The target is an HPt domain-containing protein from Hymenobacter.

Target sequence: MKQPNAPQSGADLLAGTVHALQGGLTSLPLSTAHTNIDTWQETLQQSGIPELQDIDRELGNLQSLLSDANGIDGEAVGQSLDILGTQTLQAAAHATPDAQTALRALGDLLLQHGAKLK

Starting binder sequence: SAFAELFRDIFKIMGLDEYADDFVKNFEEFFEKNADDEDRKEEIKEFIKNGLTSLLLSAIVYFFLN

The predicted pose of the binder on its target:
């Protein structure tokens, strides 16, 4: 079965991500539930938007923290979520009005969960 | 769990409320049934890593590109 070669839109990537997450919970091992992280990261890196580059970097740090073989350090993850939340709020200022509302909600949510983990 | 609530809240911001409830239910059930299995703990960690990272990325990119 061949997948379409058309440029991926944000909606197509989102649908793929949601599908992978739902499928991952029903598949074992769960580690086979791969997502389109590389595709998303490439999109961020190609954007040329400095605020998105900062977000990409911190997401890499979050991935590192979640990969810790000794267990997940809740305080460190919480701090990373705080940083991501702040970066998302800063990036929201450069978005269209509709996107700004959603990005501010996301940023606030990241700050709330960051505080809960610390 | 705090991660399940984080996933749920991100889904809700993206307008995917229907998927949010099903995802959280399935995640919490899987986590509770496998909490004592060390091999499953590593799988859960990997799932949280890949899932949270990809969901956050997709939410941010989706809103900026659309």
């Amino acid at each position: 079965m061949k997948q379409p070669n058309a440029p991926q839109s944000g909606a197509d990537l989102l649908a793929g991500t949601v599908h992978a997450l739902q499928g991952g919970l029903t598949s074992l091992p769960l580690s086979t539930a791969h997502t389109n992280i590389d595709t998303w990261q490439e999109t961020l890196q190609q954007s040329g938007i400095p605020e998105l580059q900062d977000i990409d970097r911190e997401l890499g740090n979050l991935q590192s923290l979640l990969s810790d073989a000794n267990g997940i350090d809740g305080e460190a993850v919480g701090q990373s979520l705080d940083i991501l939340g702040t970066q998302t709020l800063q990036a929201a200022a450069h978005a269209t009005p509709d996107a700004q509302t959603a990005l501010r909600a996301l940023g606030d949510l990241l700050l709330q969960h960051g505080a809960k983990l610390k | 769990s705090a991660f399940a609530e984080l996933f749920r809240d991100i889904f809700k911001i993206m307008g995917l409320d229907e998927y949010a409830d099903d995802f959280v239910k399935n995640f919490e059930e899987f986590f509770e049934k496998n909490a004592d299995d060390e091999d499953r703990k590593e799988e859960i960690k990997e799932f949280i890593k890949n899932g949270l990272t990809s969901l956050l990325l997709s939410a941010i990119v989706y809103f900026f590109l659309n």

All structures, and all gains, losses and neutral effects described here, are computed rather than measured.

## Candidate 1

N26Q lengthens Asn26 in binder helix 2, which grazes target Leu25. Binding under N26Q is predicted to be preserved relative to the baseline, the best design so far. Gln26 only brushes target Gln22 and Leu25, suggesting a peripheral position. Substitutions carry forward only when they improve on the baseline, so Asn26 stays.

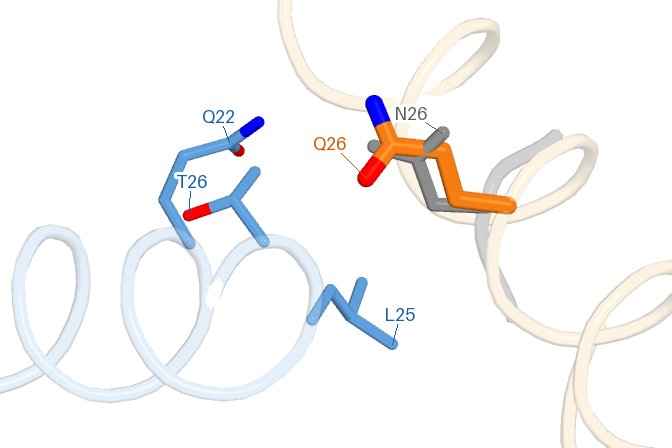
N26Q, with the old side chain gray, the new one orange, and target Gln22, Leu25 and Thr26 blue. The close-ups each come from a single predicted structure, whose polar contacts are dashed; the text follows the consensus of the predictions, so the two can differ.

## Candidate 2

F3Y/F27I/A59H alters all three binder helices. Phe3 rests against target Leu66 and Val77, Phe27 meets target Leu25, and Ala59 grazes target Leu106. With these substitutions, the binder is expected to bind far less tightly. No reliable complex emerges. Added polarity or bulk beside hydrophobic residues may be responsible, but the effects cannot be separated.

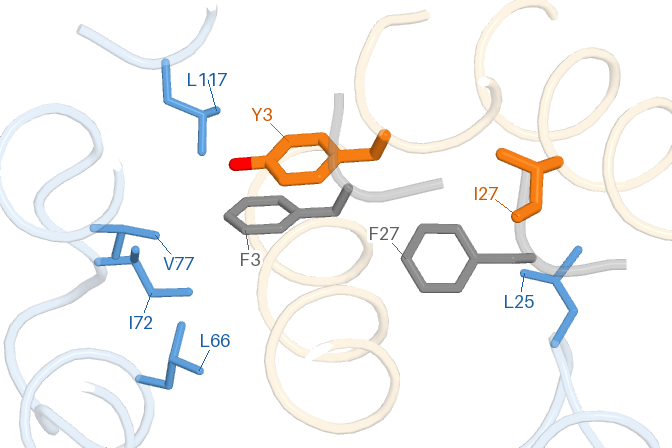
F3Y and F27I near target Leu25, Leu66 and Val77.

## Candidate 3

K45R replaces Lys45 in binder helix 3, which hydrogen-bonds to the backbone of target Asp68 and touches Ile72. The likely effect is that binding gets neither stronger nor weaker. Arg45 lacks that bond but lies against target Leu66 and Ile72, plausibly an even trade.

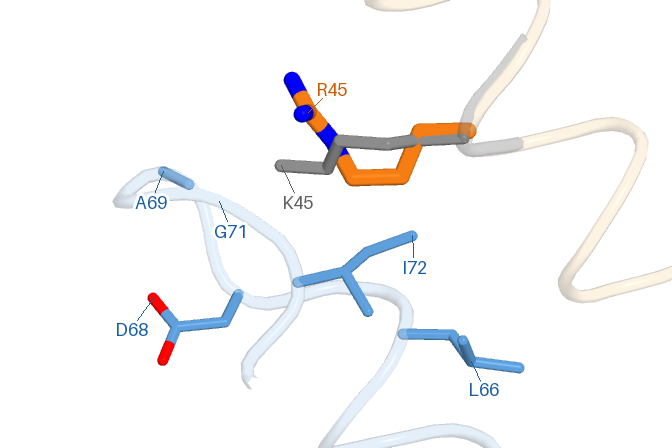
K45R beside target Leu66, Asp68 and Ile72.

## Candidate 4

E5K reverses the charge of Glu5 in binder helix 1, which forms a salt bridge with target Lys116. Once E5K is in the sequence, predicted affinity is essentially unchanged. Lys5 loses the bridge and merely skims target His113. The ion pair probably contributes little, as is common where water competes.

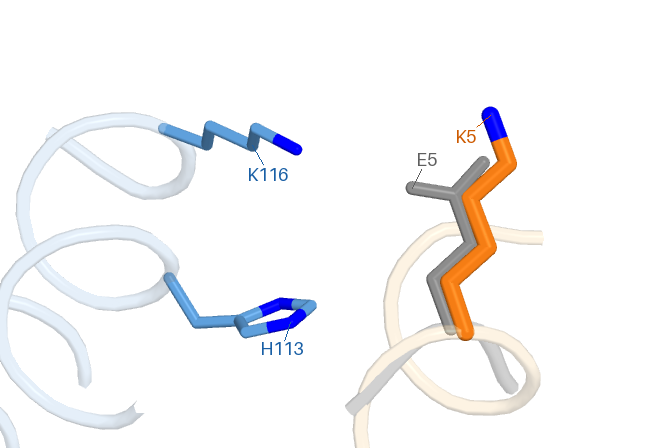
E5K with target His113 and Lys116.

## Candidate 5

I13Y enlarges Ile13 in binder helix 1, which sits against target Ala105, Leu106 and Leu109. Introducing I13Y is predicted to lower binding. The variant cannot be placed with confidence, perhaps because a large phenolic ring fits poorly on this aliphatic patch.

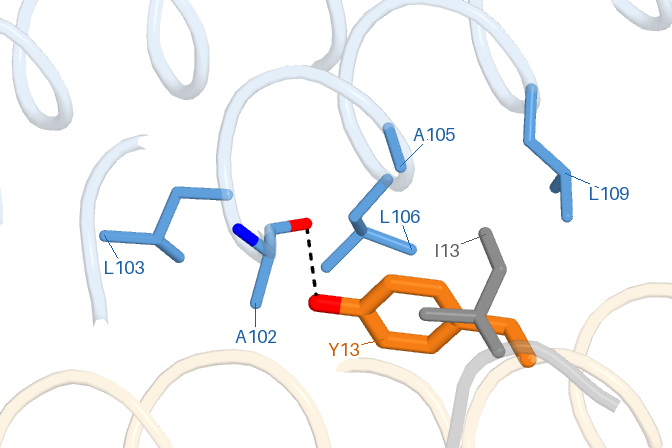
I13Y near target Ala105, Leu106 and Leu109.

## Candidate 6

F63Q puts an amide in place of Phe63 in binder helix 3, which contacts target Ala102 and Leu103. For the F63Q variant, the computed strength of binding grows. Gln63 keeps both contacts, and binder Ile60 now reaches target Leu106. The slimmer side chain may let the helix settle closer. This becomes the baseline.

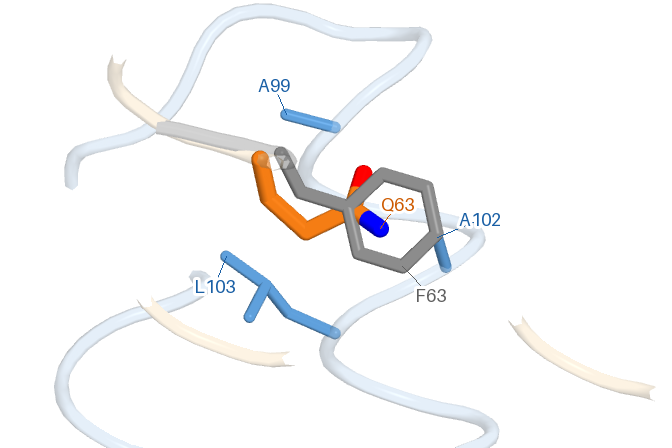
F63Q with target Ala99, Ala102 and Leu103.

## Candidate 7

Y62K replaces Tyr62 in binder helix 3, which lies against target Gly10 and Leu14. Modelled binding under Y62K is preserved. Lys62 touches both and also target Ala11, so its methylene chain can apparently stand in for the ring. Tyr62 stays.

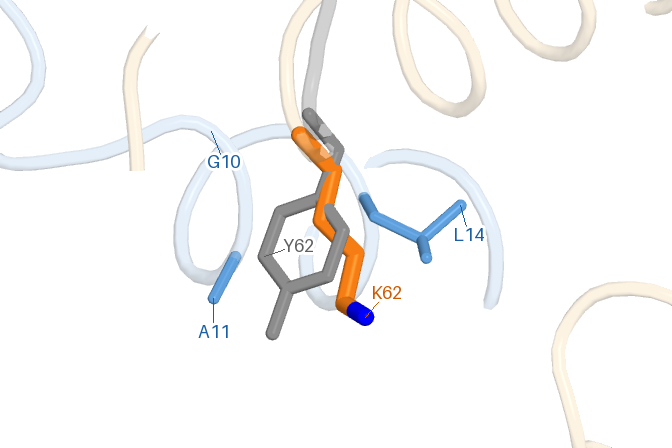
Y62K beside target Gly10, Ala11 and Leu14.

## Candidate 8

In A2V/L6R/F47I, binder Ala2 grazes target His113 and Leu117, binder Leu6 meets target Leu81 and His113, and binder Phe47 covers target Leu21, Gly24 and Leu25. With these substitutions, the binder is expected to bind much less tightly. No dependable binding mode is found. Burying a charge at position 6 or removing the ring at 47 could each be costly.

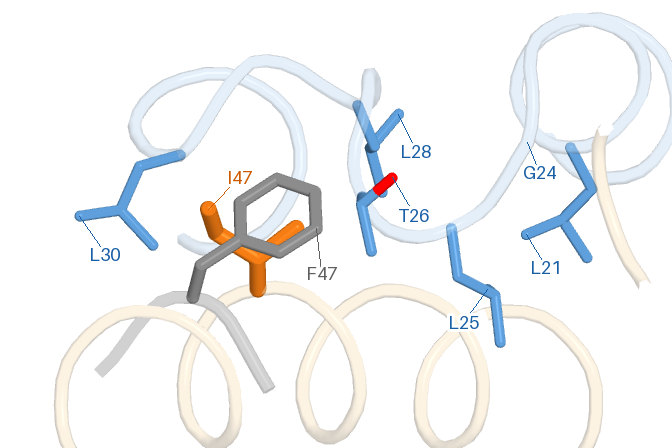
F47I near target Leu21, Gly24 and Leu25.

## Candidate 9

L55Y enlarges Leu55 in binder helix 3, which contacts target Leu21. The likely effect is that binding gets much weaker. The arrangement of the complex becomes uncertain, and the site probably cannot accommodate tyrosine's bulk or hydroxyl.

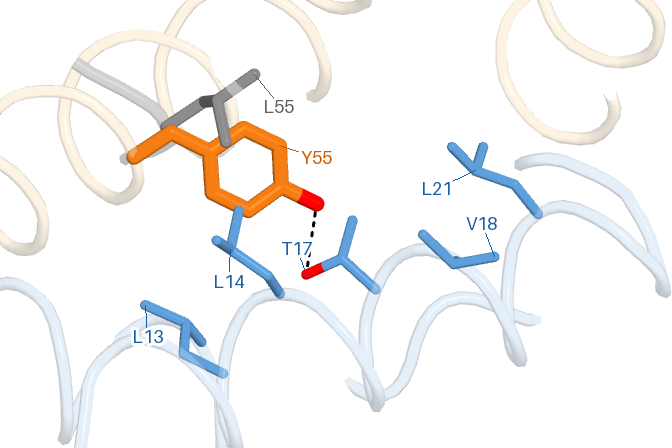
L55Y among target Leu14, Thr17, Val18 and Leu21.

## Candidate 10

E5R/Y19E/F27P changes binder Glu5, now only skimming target His113; Tyr19, which lies against target Val18 and Gln22; and Phe27, which meets target Leu25. Once these are in the sequence, predicted affinity is far lower, with no trustworthy complex. Position 5 has already tolerated a positive charge, so a proline within helix 2 or a carboxylate beside target Val18 seems the likelier cause.

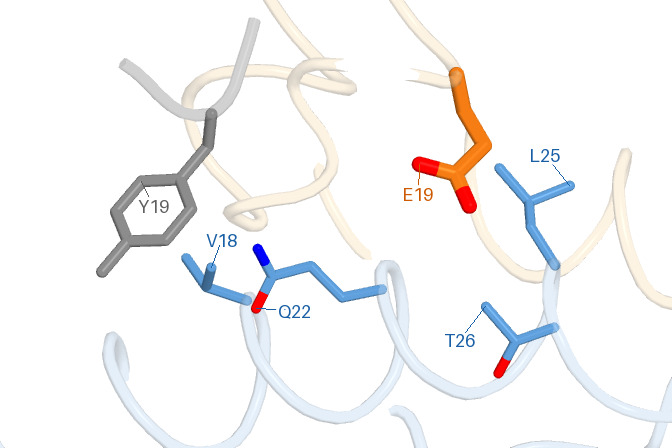
Y19E, laid onto the earlier design's pose, near target Val18 and Gln22.

## Candidate 11

G51A adds a methyl group to Gly51 in binder helix 3, which grazes target Leu21. Introducing G51A is predicted to raise binding. Ala51 lightly touches target Leu21 and Leu25. Nearby, binder Leu52 gains contact with target Leu62, while binder Ser54 and Ser58 form hydrogen bonds to target Asn36 and Thr17, respectively. Alanine favors helices more than glycine does and may steady this stretch. This becomes the baseline.

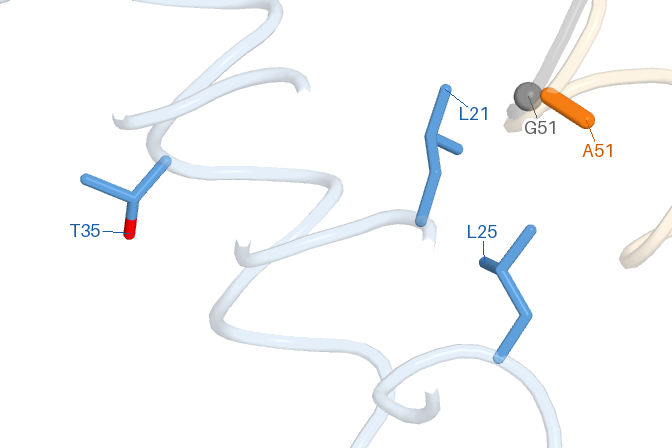
G51A with target Leu21, Leu25 and Thr35.

## Candidate 12

L16F/F23I/S54T alters binder Leu16, against target Leu14 and Val18; Phe23, against target Leu21; and Ser54, which hydrogen-bonds to target Asn36 and touches Ile37. For this variant, the computed strength of binding shrinks sharply. No convincing placement results. Each substitution broadly retains the original chemistry, which suggests that shape matters at one or more of these sites.

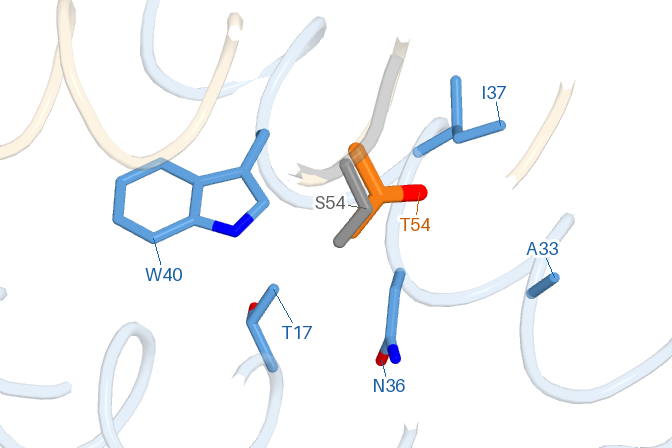
S54T near target Thr17, Asn36 and Ile37.

## Candidate 13

K45R/K49R/S54Q changes binder helix 3. Lys45 bonds to the target Asp68 backbone, Lys49 contacts target Gln63 and Leu66 and hydrogen-bonds to Ser67, and Ser54 bonds to target Asn36. Binding under these substitutions is predicted to be preserved. Arg45 adds a backbone bond to target Ala69, Arg49 keeps lysine's contacts, and Gln54 extends to target Thr17 and Ala33. However, binder Ser58 loses its bonds to target Thr17 and Trp40, possibly cancelling the gains.

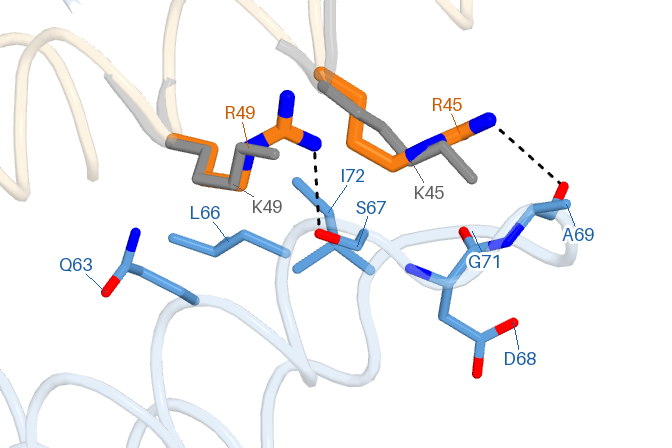
K45R and K49R along target Leu66, Ser67, Asp68, Ala69 and Ile72.

## Candidate 14

F23I/F47N/V61S replaces binder Phe23, Phe47 and Val61, which contact target Leu21, Leu25 and the Trp40/Leu44 patch, respectively. With these substitutions, the binder is expected to bind far less tightly. Ile23 and Ser61 keep their partners, and Asn47 bonds to the backbone of target Leu25 and Leu28. These bonds probably cannot repay the lost hydrophobic surface, though no substitution is isolated.

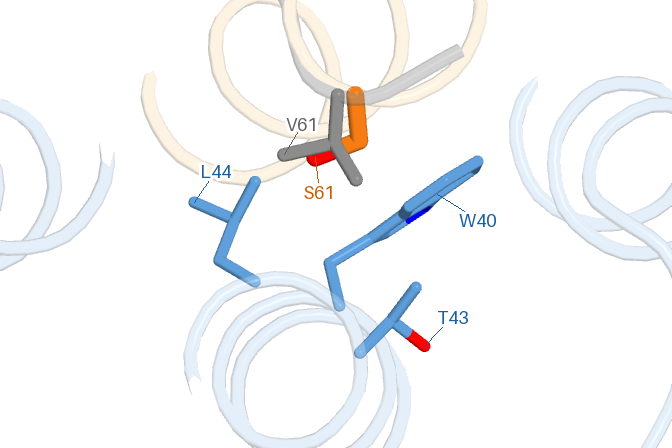
V61S beside target Trp40, Thr43 and Leu44.

## Candidate 15

L16M replaces Leu16 in binder helix 2, which touches target Leu14 and Val18. The likely effect is that binding gets weaker. Met16 retains both partners, but the bonds from binder Ser54 and Ser58 to target Asn36 and Thr17 disappear. Leucine's branched shape may hold the interface in better register.

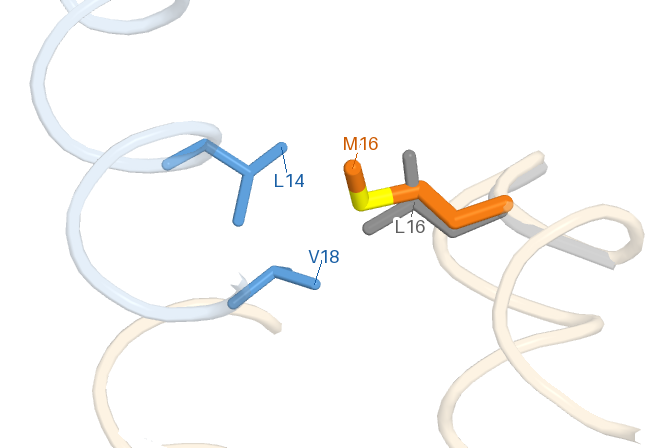
L16M with target Leu14 and Val18.

## Candidate 16

K45R returns alone on the current baseline, where binder Lys45 bonds to the target Asp68 backbone and touches Ile72. Once K45R is in the sequence, predicted affinity is about unchanged. Arg45 keeps both interactions and adds target Leu66 and Ala69. Either long, basic side chain appears to suit this loop.

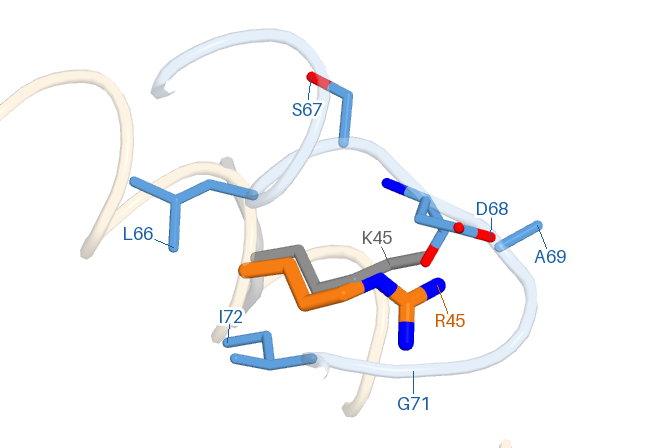
K45R near target Leu66, Asp68, Ala69 and Ile72.

## Candidate 17

N26Q/K45R/S54Q lengthens binder Asn26, now grazing target Gln22; Lys45, at target Asp68 and Ile72; and Ser54, at target Asn36 and Ile37. Introducing these is predicted to leave binding intact. Gln26 meets target Leu25 and Arg45 adds target Ala69. Gln54 again reaches target Thr17 as binder Ser58 loses its hydrogen bonds, suggesting that the two compete for space.

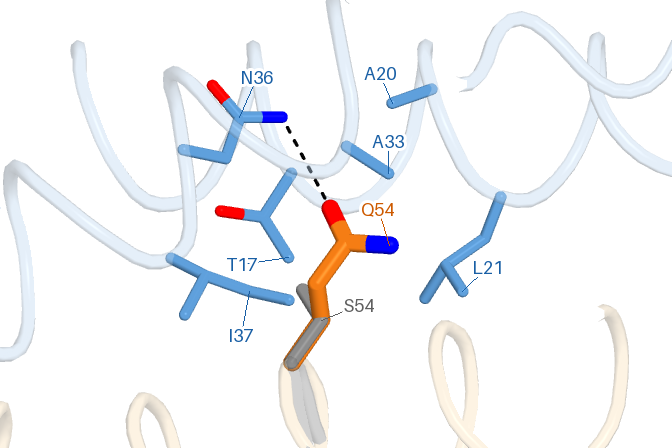
S54Q among target Thr17, Ala33, Asn36 and Ile37.

## Candidate 18

K49T shortens binder Lys49, which lies along target Gln63 and Leu66 and hydrogen-bonds to Ser67. For the K49T variant, the computed strength of binding shrinks. Thr49 still touches target Gln63 and Leu66 but loses the bond, probably for lack of reach. Binder Ser54 also loses its bond to target Asn36.

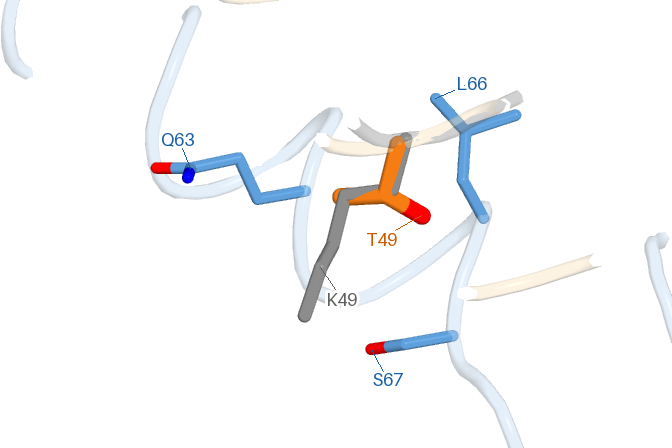
K49T with target Gln63, Leu66 and Ser67.

## Candidate 19

A2S/D17E/K49R changes binder Ala2, which grazes target His113 and Leu117; Asp17, which has no persistent target contact; and Lys49, at target Gln63, Leu66 and Ser67. Binding under these substitutions is predicted to be improved. Ser2 and Glu17 make no new contacts, while Arg49 keeps lysine's and adds a bond to the target Leu66 backbone. That bond may help, but K49R is never tested alone and also appears in neutral candidate 13. All three carry forward.

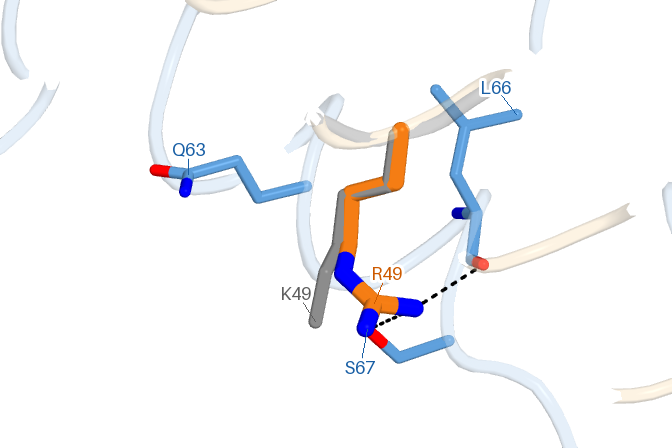
K49R beside target Gln63, Leu66 and Ser67.

## What the predictions favor

The best design carries A2S/D17E/K49R/G51A/F63Q and is predicted to bind far more strongly than the starting binder, through a confidently modelled interface.

Final binder sequence: SSFAELFRDIFKIMGLEEYADDFVKNFEEFFEKNADDEDRKEEIKEFIRNALTSLLLSAIVYQFLN

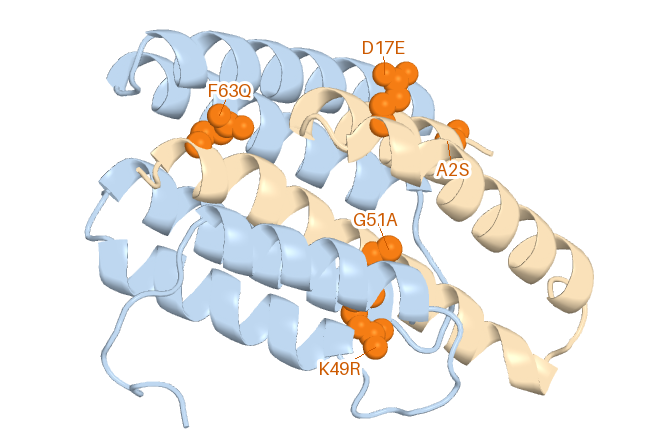
The final complex, with the target pale blue, the binder pale orange and side chains that differ from the start as orange spheres.

The predictions favor a largely hydrophobic interface centered on binder helix 3. Its Leu52, Leu55, Leu56, Leu57, Ile60, Val61 and Phe64 cover target residues including Leu21, Trp40, Leu44, Ile55, Leu59 and Leu103, though most of these positions are not varied individually. On the flanking binder helices, branched aliphatic side chains suit position 13, against target Leu106 and Leu109, and position 16, against target Val18. Within helix 3, alanine is preferred to glycine at 51, and glutamine to phenylalanine at 63.

Favored polar contacts come from a long, basic side chain at binder position 49, reaching target Ser67, and from binder Ser54 and Ser58, bonding to target Asn36, Thr17 and Trp40. Binder positions 5, 26, 45 and 62 tolerate the single substitutions tried.

The predictions argue against tyrosine at binder positions 13 and 55, methionine at 16 and threonine at 49. With less certainty, since the evidence comes from combined substitutions, they also discourage proline within a helix, charges against hydrophobic patches, and replacing binder Phe23 or Phe47.